The starting design, an antibody Fv, had no well-defined position on its target, a DUF357 domain-containing protein from a Candidatus Aenigmatarchaeota archaeon. All structures and binding outcomes here are predictions, with no affinity measurements behind them.

Target sequence: MLEEELEQEIDKWTQRIHVKRKTVVVLDQAQEHLLNNIDAYIADSKHFLEKKDMIRSFEALVWAWSWIEILEELGVLMSKTGTHAE

Starting design: VH: QVQLQQSGAELMKPGASVKISCKATGYTDSNYLMEWVKQRPGHGLEWIGEINTFLGIANYNEKFKGKATFTADTSSNTAYMQLSSLTSEDSAVYYCARTLYHNPDVMDYWGQGTSVTVSS VL: DIKMTQSPSSMYASLGERVTITCKASQDIQGFVSWFQQKPGKSPKTLIYRTNNLLDGVPSRFSGSGSGQDYSLTISSLEYEDMGIYYCLQTFQEPYTFGSGTKLEIK

Folding the sequences together gives this model.
């Protein structure tokens, strides 16, 4: 029950973060390394999912999403205006 | 130095399917997008779609949905495109090109191309 | 779909001449344009991304400019090795779309 619910959430957020991550770019290329940190969280999520650690897999996606939104609010990242999350 | 090595030329009959491979060699990030591009003589370049080779998530140009299917094998750093129900309109040179996931507006490396010829 | 209208479709130019190739998008693409060179019998090679950023190894005689719907690629002094077909690509909105190409021939 909880494990199945977490697997469904991990799948949903993996699709959503793929779309969102694709739409964002850095405004200042000197800050490109911040995208590497976000990508590390996405990789951690896959790593934990493969080991059946659903809680840490989901937690990593929440961190990746939160970093994207925080950096976008701060003006470090921008989203392409013609591309929408699906 | 990253290089994209595509599989060899294919001569196919109408109605068949073909699977083209694109292997990344040299140092490469495991999280990148593989773009697929079609080139017919006199028709320029068309974007077929892309696959996130790490997550296995594909996006297709609507024109190629049902025609093209992308897969990836992270253990071999190889992306694949399958073209189904081949017709003479599918005769073209097909390219793979890498786009870094953290810089998705840059196709920094291109494969050498795979020629597909469909006999009419 | 965003249409990329590339011009001219072909041109002749002399060595040392300044060459400009243009792409007009059917809508504002916010500078998400790349430029490619394809030499005869070869795969495309990326020259420029995001309007004006040269890839490593691309000669400094290549430059890009533009904004909104209007973008251009300039070769400041044409060299023999610059012969080929040039394409623009918009990556603002899926599906990504190429211009029709500009064949550059050297007289």
């Amino acid at each position: 029950m909880l494990e199945e619910e977490l697997e469904q959430e991990i799948d949903k957020w993996t699709q959503r973060i793929h779309v969102k991550r694709k739409t964002v770019v850095v405004l200042d290329q000197a800050q490109e390394h911040l995208l590497n940190n976000i990508d590390a969280y996405i990789a951690d999520s896959k790593h934990f999912l493969e080991k059946k650690d659903m809680i840490r897999s989901f937690e990593a996606l929440v961190w990746a999403w939160s970093w994207i939104e925080i950096l976008e609010e701060l003006g470090v990242l921008m989203s392409k205006t013609g591309t929408h999350a699906e | 130095q990253v290089q994209l090595q595509q599989s060899g030329a294919e001569l196919m009959k109408p109605g068949a399917s073909v699977k083209i491979s694109c292997k990344a060699t040299g140092y490469t990030d495991s999280n990148y997008l593989m773009e697929w591009v079609k080139q017919r003589p006199g028709h320029g370049l068309e974007w077929i779609g892309e696959i996130n080779t790490f997550l296995g998530i594909a996006n297709y140009n609507e024109k190629f949905k049902g025609k093209a299917t992308f897969t990836a094998d992270t253990s071999s750093n190889t992306a694949y495109m399958q073209l189904s129900s081949l017709t003479s309109e599918d005769s073209a040179v097909y390219y793979c090109a890498r786009t870094l996931y953290h810089n998705p507006d840059v196709m920094d490396y291109w494969g050498q191309g795979t020629s597909v010829t469909v006999s009419s | 779909d965003i249409k990329m209208t590339q011009s001219p479709s072909s041109m002749y130019a002399s060595l040392g001449e300044r060459v400009t190739i243009t792409c007009k998008a059917s809508q504002d693409i916010q500078g998400f344009v790349s430029w490619f060179q394809q030499k005869p019998g070869k795969s495309p090679k990326t020259l420029i991304y995001r309007t004006n950023n040269l890839l490593d190894g691309v000669p400094s005689r290549f430059s890009g400019s533009g904004s909104g719907q209007d973008y251009s690629l300039t070769i400041s002094s044409l060299e023999y090795e610059d012969m080929g077909i040039y394409y623009c690509l918009q990556t603002f909105q899926e599906p990504y779309t190429f211009g029709s190409g500009t064949k550059l021939e050297i007289k």

Binder residues are marked HC (heavy chain) or LC (light chain), and unmarked residues belong to the target. Numbering is sequential along each chain. Each variant was made from the best design so far, called the parent, and compared with it.

Pairing HC p.Leu33Tyr in CDR-H1 with the framework mutation LC p.Tyr49Glu gave a variant that came out behind in the prediction. One chain gained an aromatic ring while the other traded one for a charge. Neither design could be placed reliably, so contacts offered no explanation.

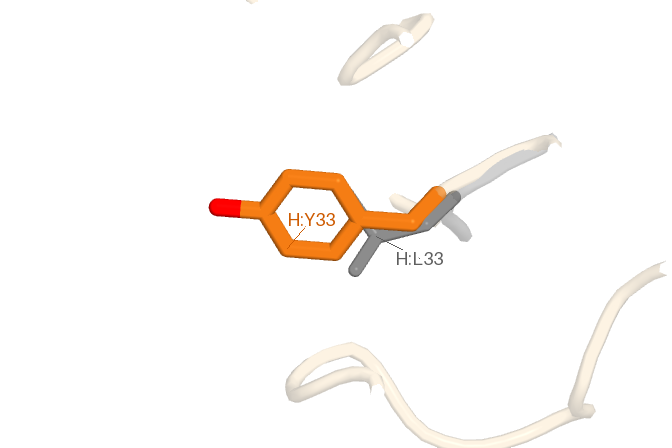
HC p.Leu33Tyr, with the parent laid onto the variant's pose, the old side chain gray and the new one orange; target residues, blue in close-ups, are too distant to appear. In every panel, a dashed line is a polar contact in that particular model; a bond that most other predictions lack is treated as absent in the text.

HC p.Asn103Ser, which shortened a polar side chain in CDR-H3, was disfavored by the calculation. The binding position remained uncertain, leaving the cause unknown.

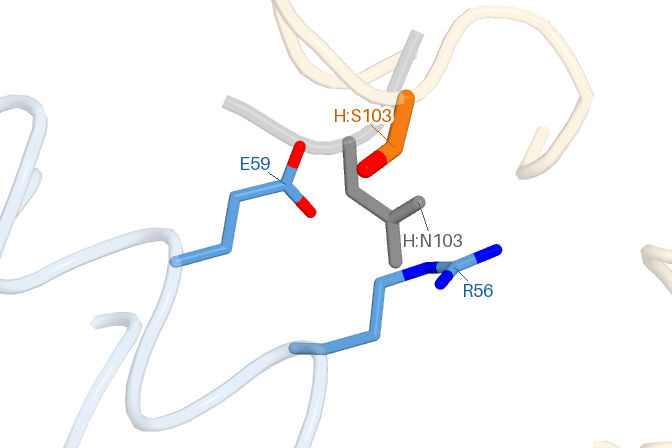
HC p.Asn103Ser near target Arg56 and Glu59, with the parent laid onto the variant's pose.

With LC p.Arg50Ile in CDR-L2, the design came out behind in the prediction. Exchanging a long cation for a branched hydrocarbon produced no dependable contacts to interpret, and the starting design remained the parent.

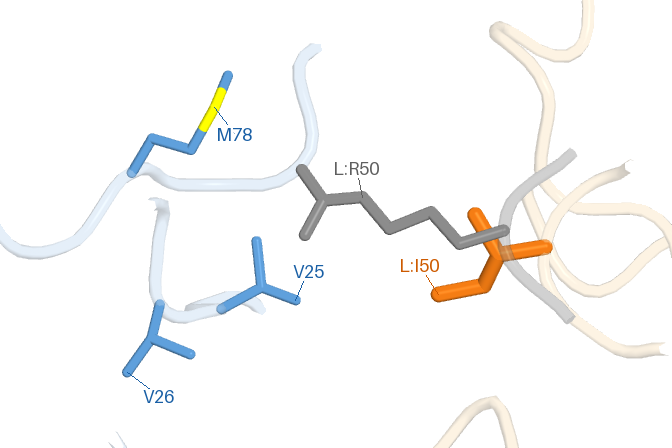
LC p.Arg50Ile with target Val25, Val26 and Met78.

HC p.Leu33Tyr together with HC p.Asn52Asp in CDR-H2 was favored by the calculation, and this variant became the parent. The Fv now took up a defined position. HC Tyr33 lay against Lys22, as a flat ring can along a lysine's hydrocarbon stem, while HC Asp52 touched His18 and hydrogen-bonded to it. A carboxylate is a good acceptor for an imidazole NH, but the aspartate was not tested alone and may have needed the tyrosine.

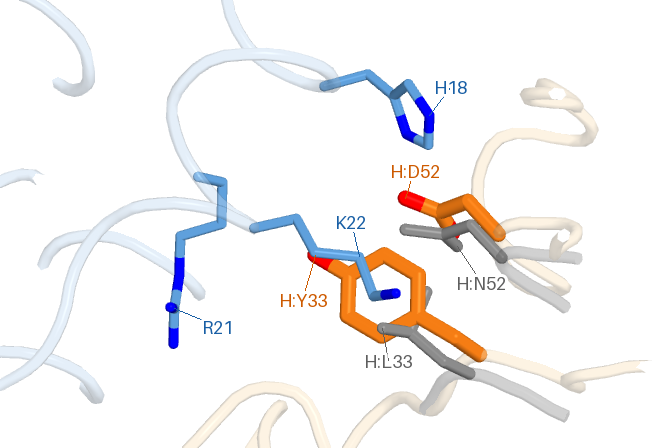
HC p.Leu33Tyr and HC p.Asn52Asp with target His18, Arg21 and Lys22.

When HC p.Ile57His in CDR-H2 was combined with LC p.Phe32Trp in CDR-L1, the modelled interface deteriorated sharply. In the parent, HC Ile57 rested on the helical residues Thr14 and His18, and LC Phe32 sat against Val25, Met78 and Lys80. The variant had no settled position. Either new ring system might have been too bulky for its site.

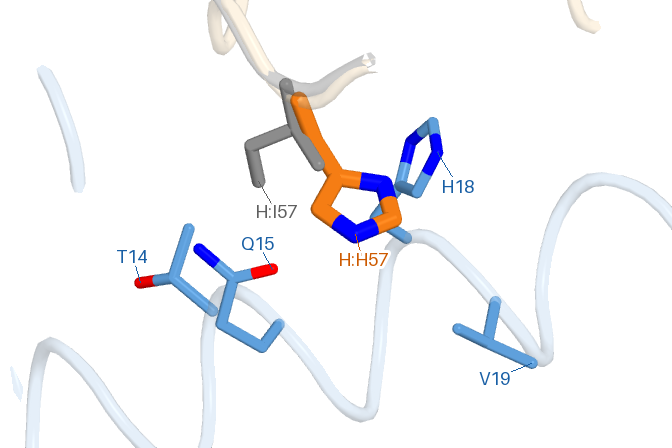
HC p.Ile57His with target Thr14, Gln15, His18 and Val19, the variant laid onto the parent's pose.

The combination of HC p.Glu35Ser in CDR-H1 and HC p.Tyr101Phe in CDR-H3 came out behind in the prediction. HC Glu35 had formed a salt bridge with Lys22, while HC Tyr101 had contacted Arg21 and Asp39, with a backbone hydrogen bond to the arginine. Placement became uncertain. Since phenylalanine keeps the ring and backbone, the lost charge was a plausible cause, although the missing hydroxyl could also have mattered.

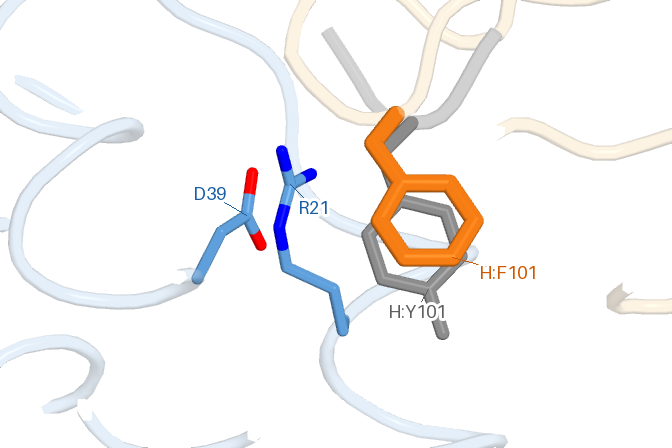
HC p.Tyr101Phe with target Arg21 and Asp39.

A variant carrying HC p.Asp105Glu in CDR-H3 and LC p.Phe32Leu was disfavored by the calculation. The longer acid gave up the salt bridge to Lys80 and only grazed Val25. The leucine still reached Met78 and Lys80, but no longer Val25. A new hydrogen bond from HC Asn59 to His18 apparently did not compensate. Preserving charge and hydrophobicity had not preserved the fit.

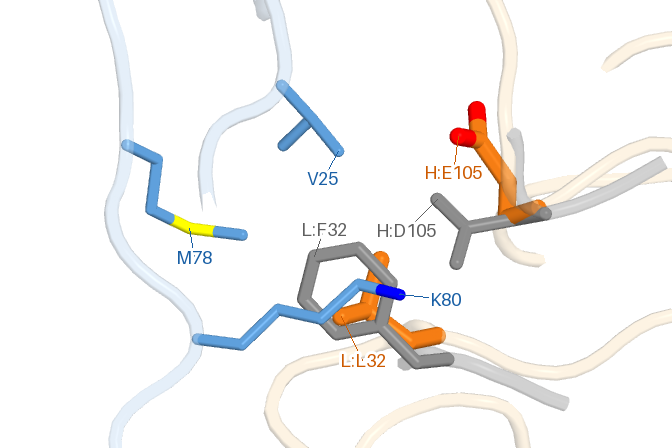
LC p.Phe32Leu and HC p.Asp105Glu with target Val25, Met78 and Lys80.

Within CDR-H2, HC p.Asp52Ala plus HC p.Ile57Thr came out far behind in the prediction. Both original residues had touched His18, and the variant could not be positioned with confidence. Alanine cannot replace the aspartate's side-chain hydrogen bond, which suggested a cause, though threonine also reduced the hydrophobic surface beside the helix.

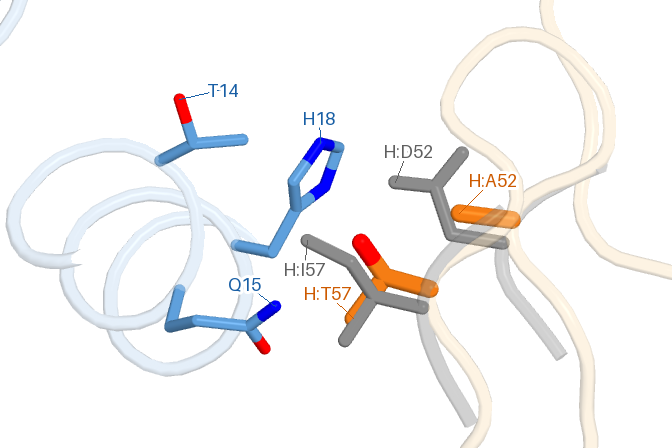
HC p.Ile57Thr and HC p.Asp52Ala with target Thr14, Gln15 and His18.

On its own, LC p.Phe32Tyr was strongly disfavored by the calculation. One added hydroxyl was enough to leave the binding position undefined. The patch formed by Val25, Met78 and the stem of Lys80 probably suited a nonpolar ring, with little room or no partner for a polar tip.

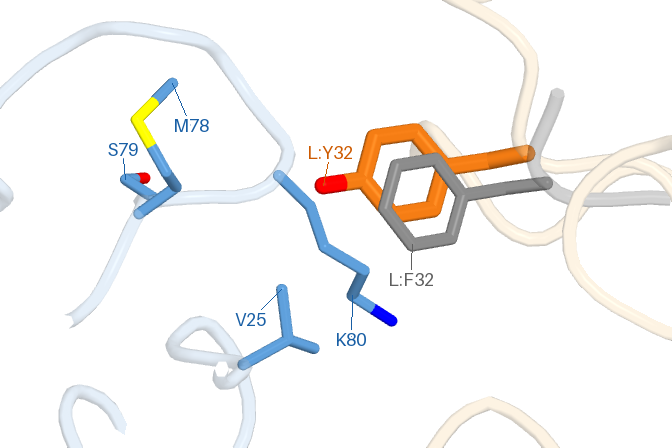
LC p.Phe32Tyr with target Val25, Met78, Ser79 and Lys80.

After HC p.His102Ile in CDR-H3, the modelled interface improved, and the mutation was carried forward. Old and new side chains both lay against Glu32 and Leu35, so no new partner explained the gain. The aliphatic isoleucine may simply have complemented Leu35 better than a polar imidazole did.

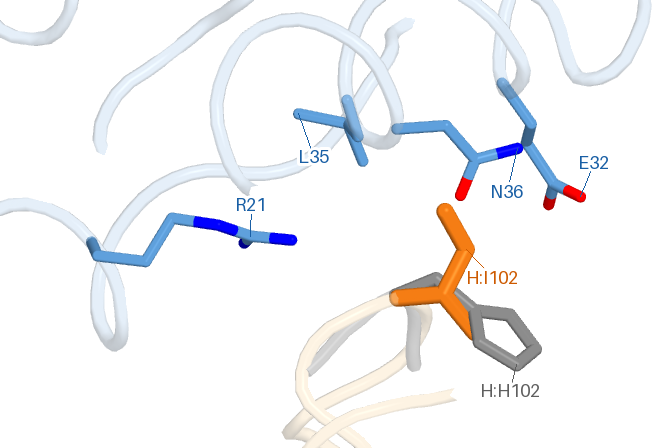
HC p.His102Ile with target Arg21, Glu32, Leu35 and Asn36.

LC p.Phe92Leu in CDR-L3 came out about level with the parent in the prediction and was not kept. Leucine maintained contact with Lys80 but lost Thr81, suggesting that this target loop did not require an aromatic partner here.

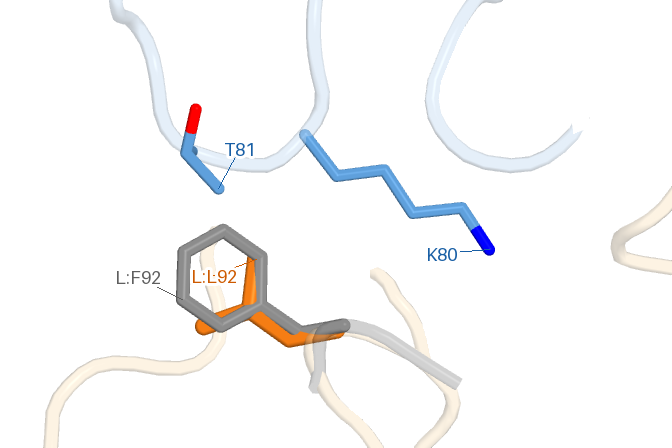
LC p.Phe92Leu with target Lys80 and Thr81.

The neighboring mutation LC p.Thr91Glu was neither clearly favored nor disfavored by the calculation, so the parent stayed. The hydrogen bond to Lys80 survived, as a backbone interaction can when a side chain changes. Elsewhere, HC Ile102 lost contact with Glu32 and HC Asp105 lost its salt bridge to Lys80, at little apparent net cost.

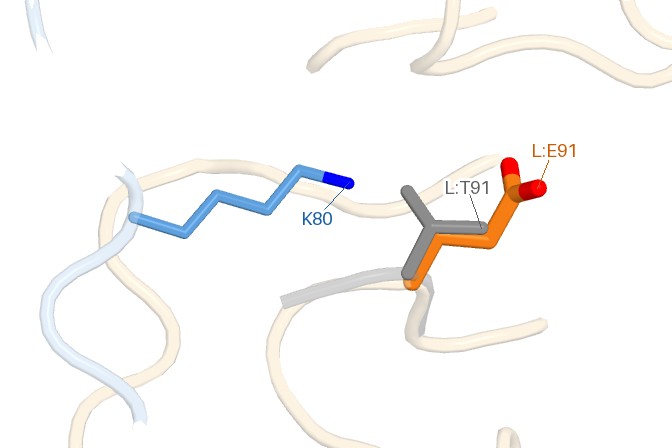
LC p.Thr91Glu with target Lys80.

With HC p.Ile102Val and LC p.Phe32Asn, the modelled interface deteriorated greatly. No reliable placement remained. Valine offered less surface to Glu32 and Leu35, and asparagine put a small amide where a ring had covered Val25 and Met78. The earlier sensitivity of LC Phe32 made its loss the likelier cause, without proving it.

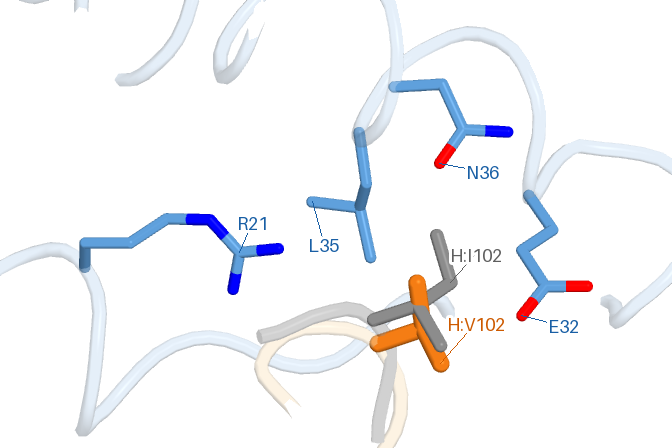
HC p.Ile102Val with target Arg21, Glu32, Leu35 and Asn36.

HC p.Ile57Thr joined with LC p.Phe92Tyr came out ahead in the prediction, and both entered the parent. Where isoleucine had leaned on Gln15 and His18, threonine also reached Thr14 and hydrogen-bonded to His18 through side chain and backbone. The tyrosine left Lys80 but added a hydrogen bond to its contact with Thr81.

The surrounding network shifted too. HC Glu50 replaced HC Asp52 in hydrogen-bonding to His18, and backbone hydrogen bonds linked HC Ala58 to Gln15 and HC Pro104 to Lys22. Salt bridges from HC Glu50 to Lys22 and HC Asp105 to Lys80 disappeared. The threonine seemed to suit this polar helix face, pointing to HC p.Asp52Ala as the problem in its earlier pairing, although the parents differed.

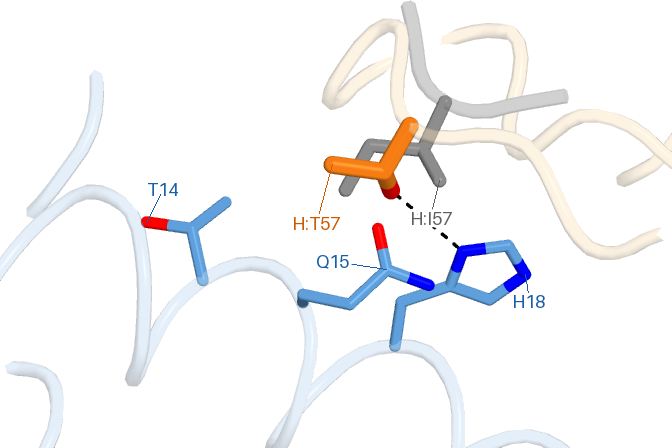
HC p.Ile57Thr with target Thr14, Gln15 and His18.

HC p.Asn59Gln in CDR-H2, accompanied by LC p.Tyr92Leu, was favored by the calculation and gave the next parent. Asparagine had only brushed His18, whereas glutamine, one methylene longer, lay across His18 and Val19 and hydrogen-bonded to Gln15. The leucine exchanged the Thr81 interactions for contact with Lys80, and Lys22 gained salt bridges to HC Glu50 and LC Glu94. Because leucine had earlier made little difference there, the glutamine's reach was the more plausible source of the gain.

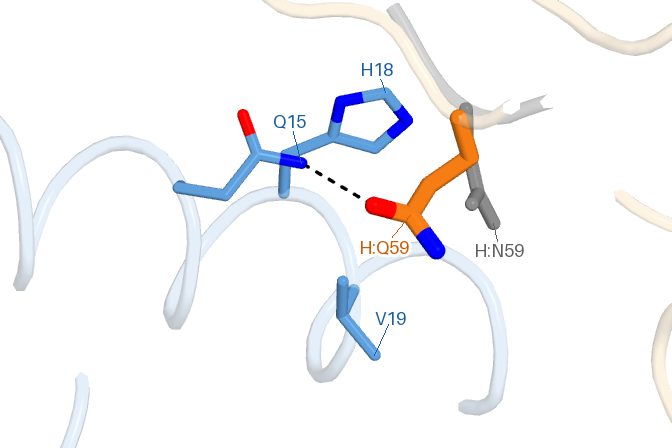
HC p.Asn59Gln with target Gln15, His18 and Val19.

The CDR-H2 mutations HC p.Glu50Gly and HC p.Leu55Phe together came out far behind in the prediction. Glycine surrendered the glutamate's hydrogen bond to His18 and salt bridge to Lys22, scarcely reaching the lysine. Phenylalanine met His18, Ile42 and Lys46, where leucine had met Thr14 and Ile42. Meanwhile HC Tyr33 and HC Asp52 parted from His18, and HC Phe54 from Ile42. Both the missing acid and crowding by the ring could have contributed.

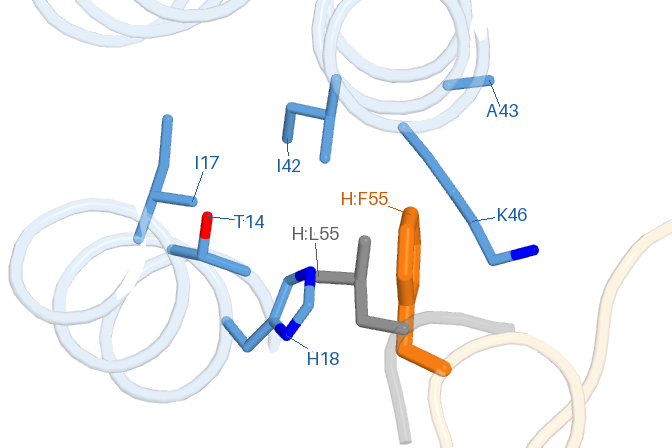
HC p.Leu55Phe with target Thr14, Ile17, His18, Ile42, Ala43 and Lys46.

When the reversion HC p.Gln59Asn was paired with HC p.Ile102Tyr, the modelled interface deteriorated severely. The shorter amide lost Gln15 and Val19 and only skimmed His18, while tyrosine kept Glu32 but lost Leu35. A new hydrogen bond from HC Tyr33 to the backbone of Lys22 evidently could not offset these losses.

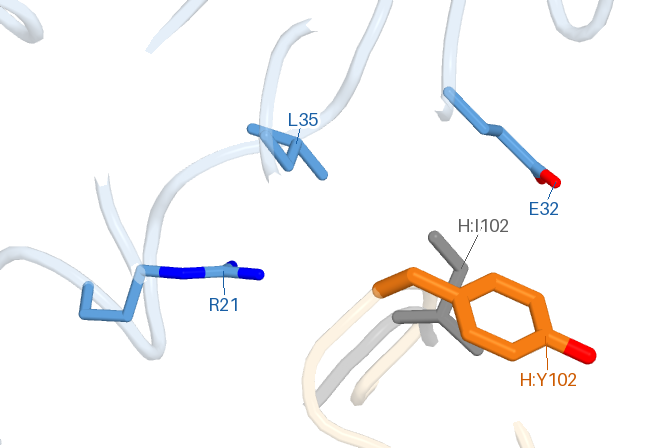
HC p.Ile102Tyr with target Arg21, Glu32 and Leu35.

A variant with HC p.Thr99Ile in CDR-H3 and LC p.Tyr96Leu in CDR-L3 was heavily disfavored by the calculation. Isoleucine made fuller contact with Lys22 than threonine had, but leucine lost the tyrosine's hydrogen bond to that lysine and found no lasting partner. HC Ile102 also came away from Glu32 and Leu35. Extra hydrocarbon was probably a poor substitute for a polar group beside the lysine's charge.

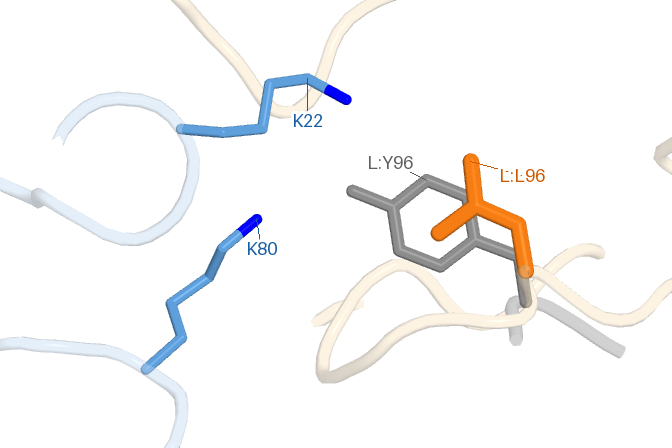
LC p.Tyr96Leu with target Lys22 and Lys80.

The best design overall carried HC p.Leu33Tyr, HC p.Asn52Asp, HC p.Ile57Thr, HC p.Asn59Gln, HC p.His102Ile and LC p.Phe92Leu. It came out far ahead of the starting design in the prediction, with a confidently modelled interface.

Final design: VH: QVQLQQSGAELMKPGASVKISCKATGYTDSNYYMEWVKQRPGHGLEWIGEIDTFLGTAQYNEKFKGKATFTADTSSNTAYMQLSSLTSEDSAVYYCARTLYINPDVMDYWGQGTSVTVSS VL: DIKMTQSPSSMYASLGERVTITCKASQDIQGFVSWFQQKPGKSPKTLIYRTNNLLDGVPSRFSGSGSGQDYSLTISSLEYEDMGIYYCLQTLQEPYTFGSGTKLEIK

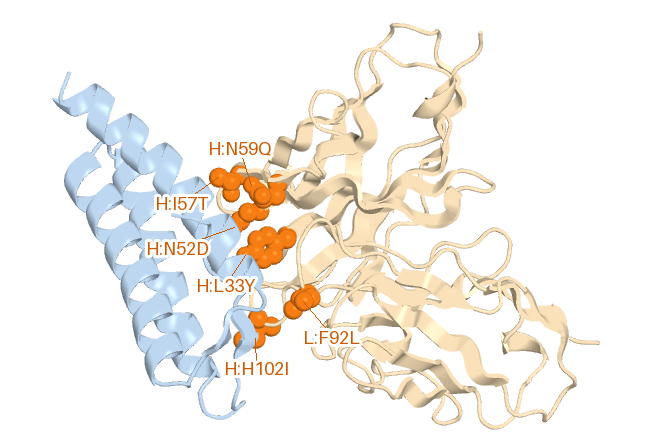
The whole final complex, with the target pale blue, the binder pale orange and side chains that differ from the start as orange spheres.

Against this target, the predictions favored a binder that surrounded the helical residues His18 and Lys22 with polar partners. Around His18 and Gln15, that meant a small hydroxyl side chain at HC Thr57, a long amide at HC Gln59, and acids at HC Glu50 and HC Asp52. Lys22 was met by the carboxylates of HC Glu35, HC Glu50 and LC Glu94, the hydroxyl of LC Tyr96 and the ring of HC Tyr33. Most of these preferences were inferred from contacts and paired mutations.

Around that center, the calculation favored closely fitting nonpolar side chains. Single mutations supported LC Phe32 against Val25 and Met78, and HC Ile102 against Leu35. HC Phe54 and HC Leu55 covered Ile42 in the model, and HC Tyr101 engaged Arg21 and Asp39. LC positions 91 and 92, facing the Lys80 loop, were more tolerant, and the salt bridge from HC Asp105 appeared dispensable. The predictions argued against removing the polar partners of His18 and Lys22, shortening HC Gln59, or changing the size or polarity of LC Phe32, even by a hydroxyl.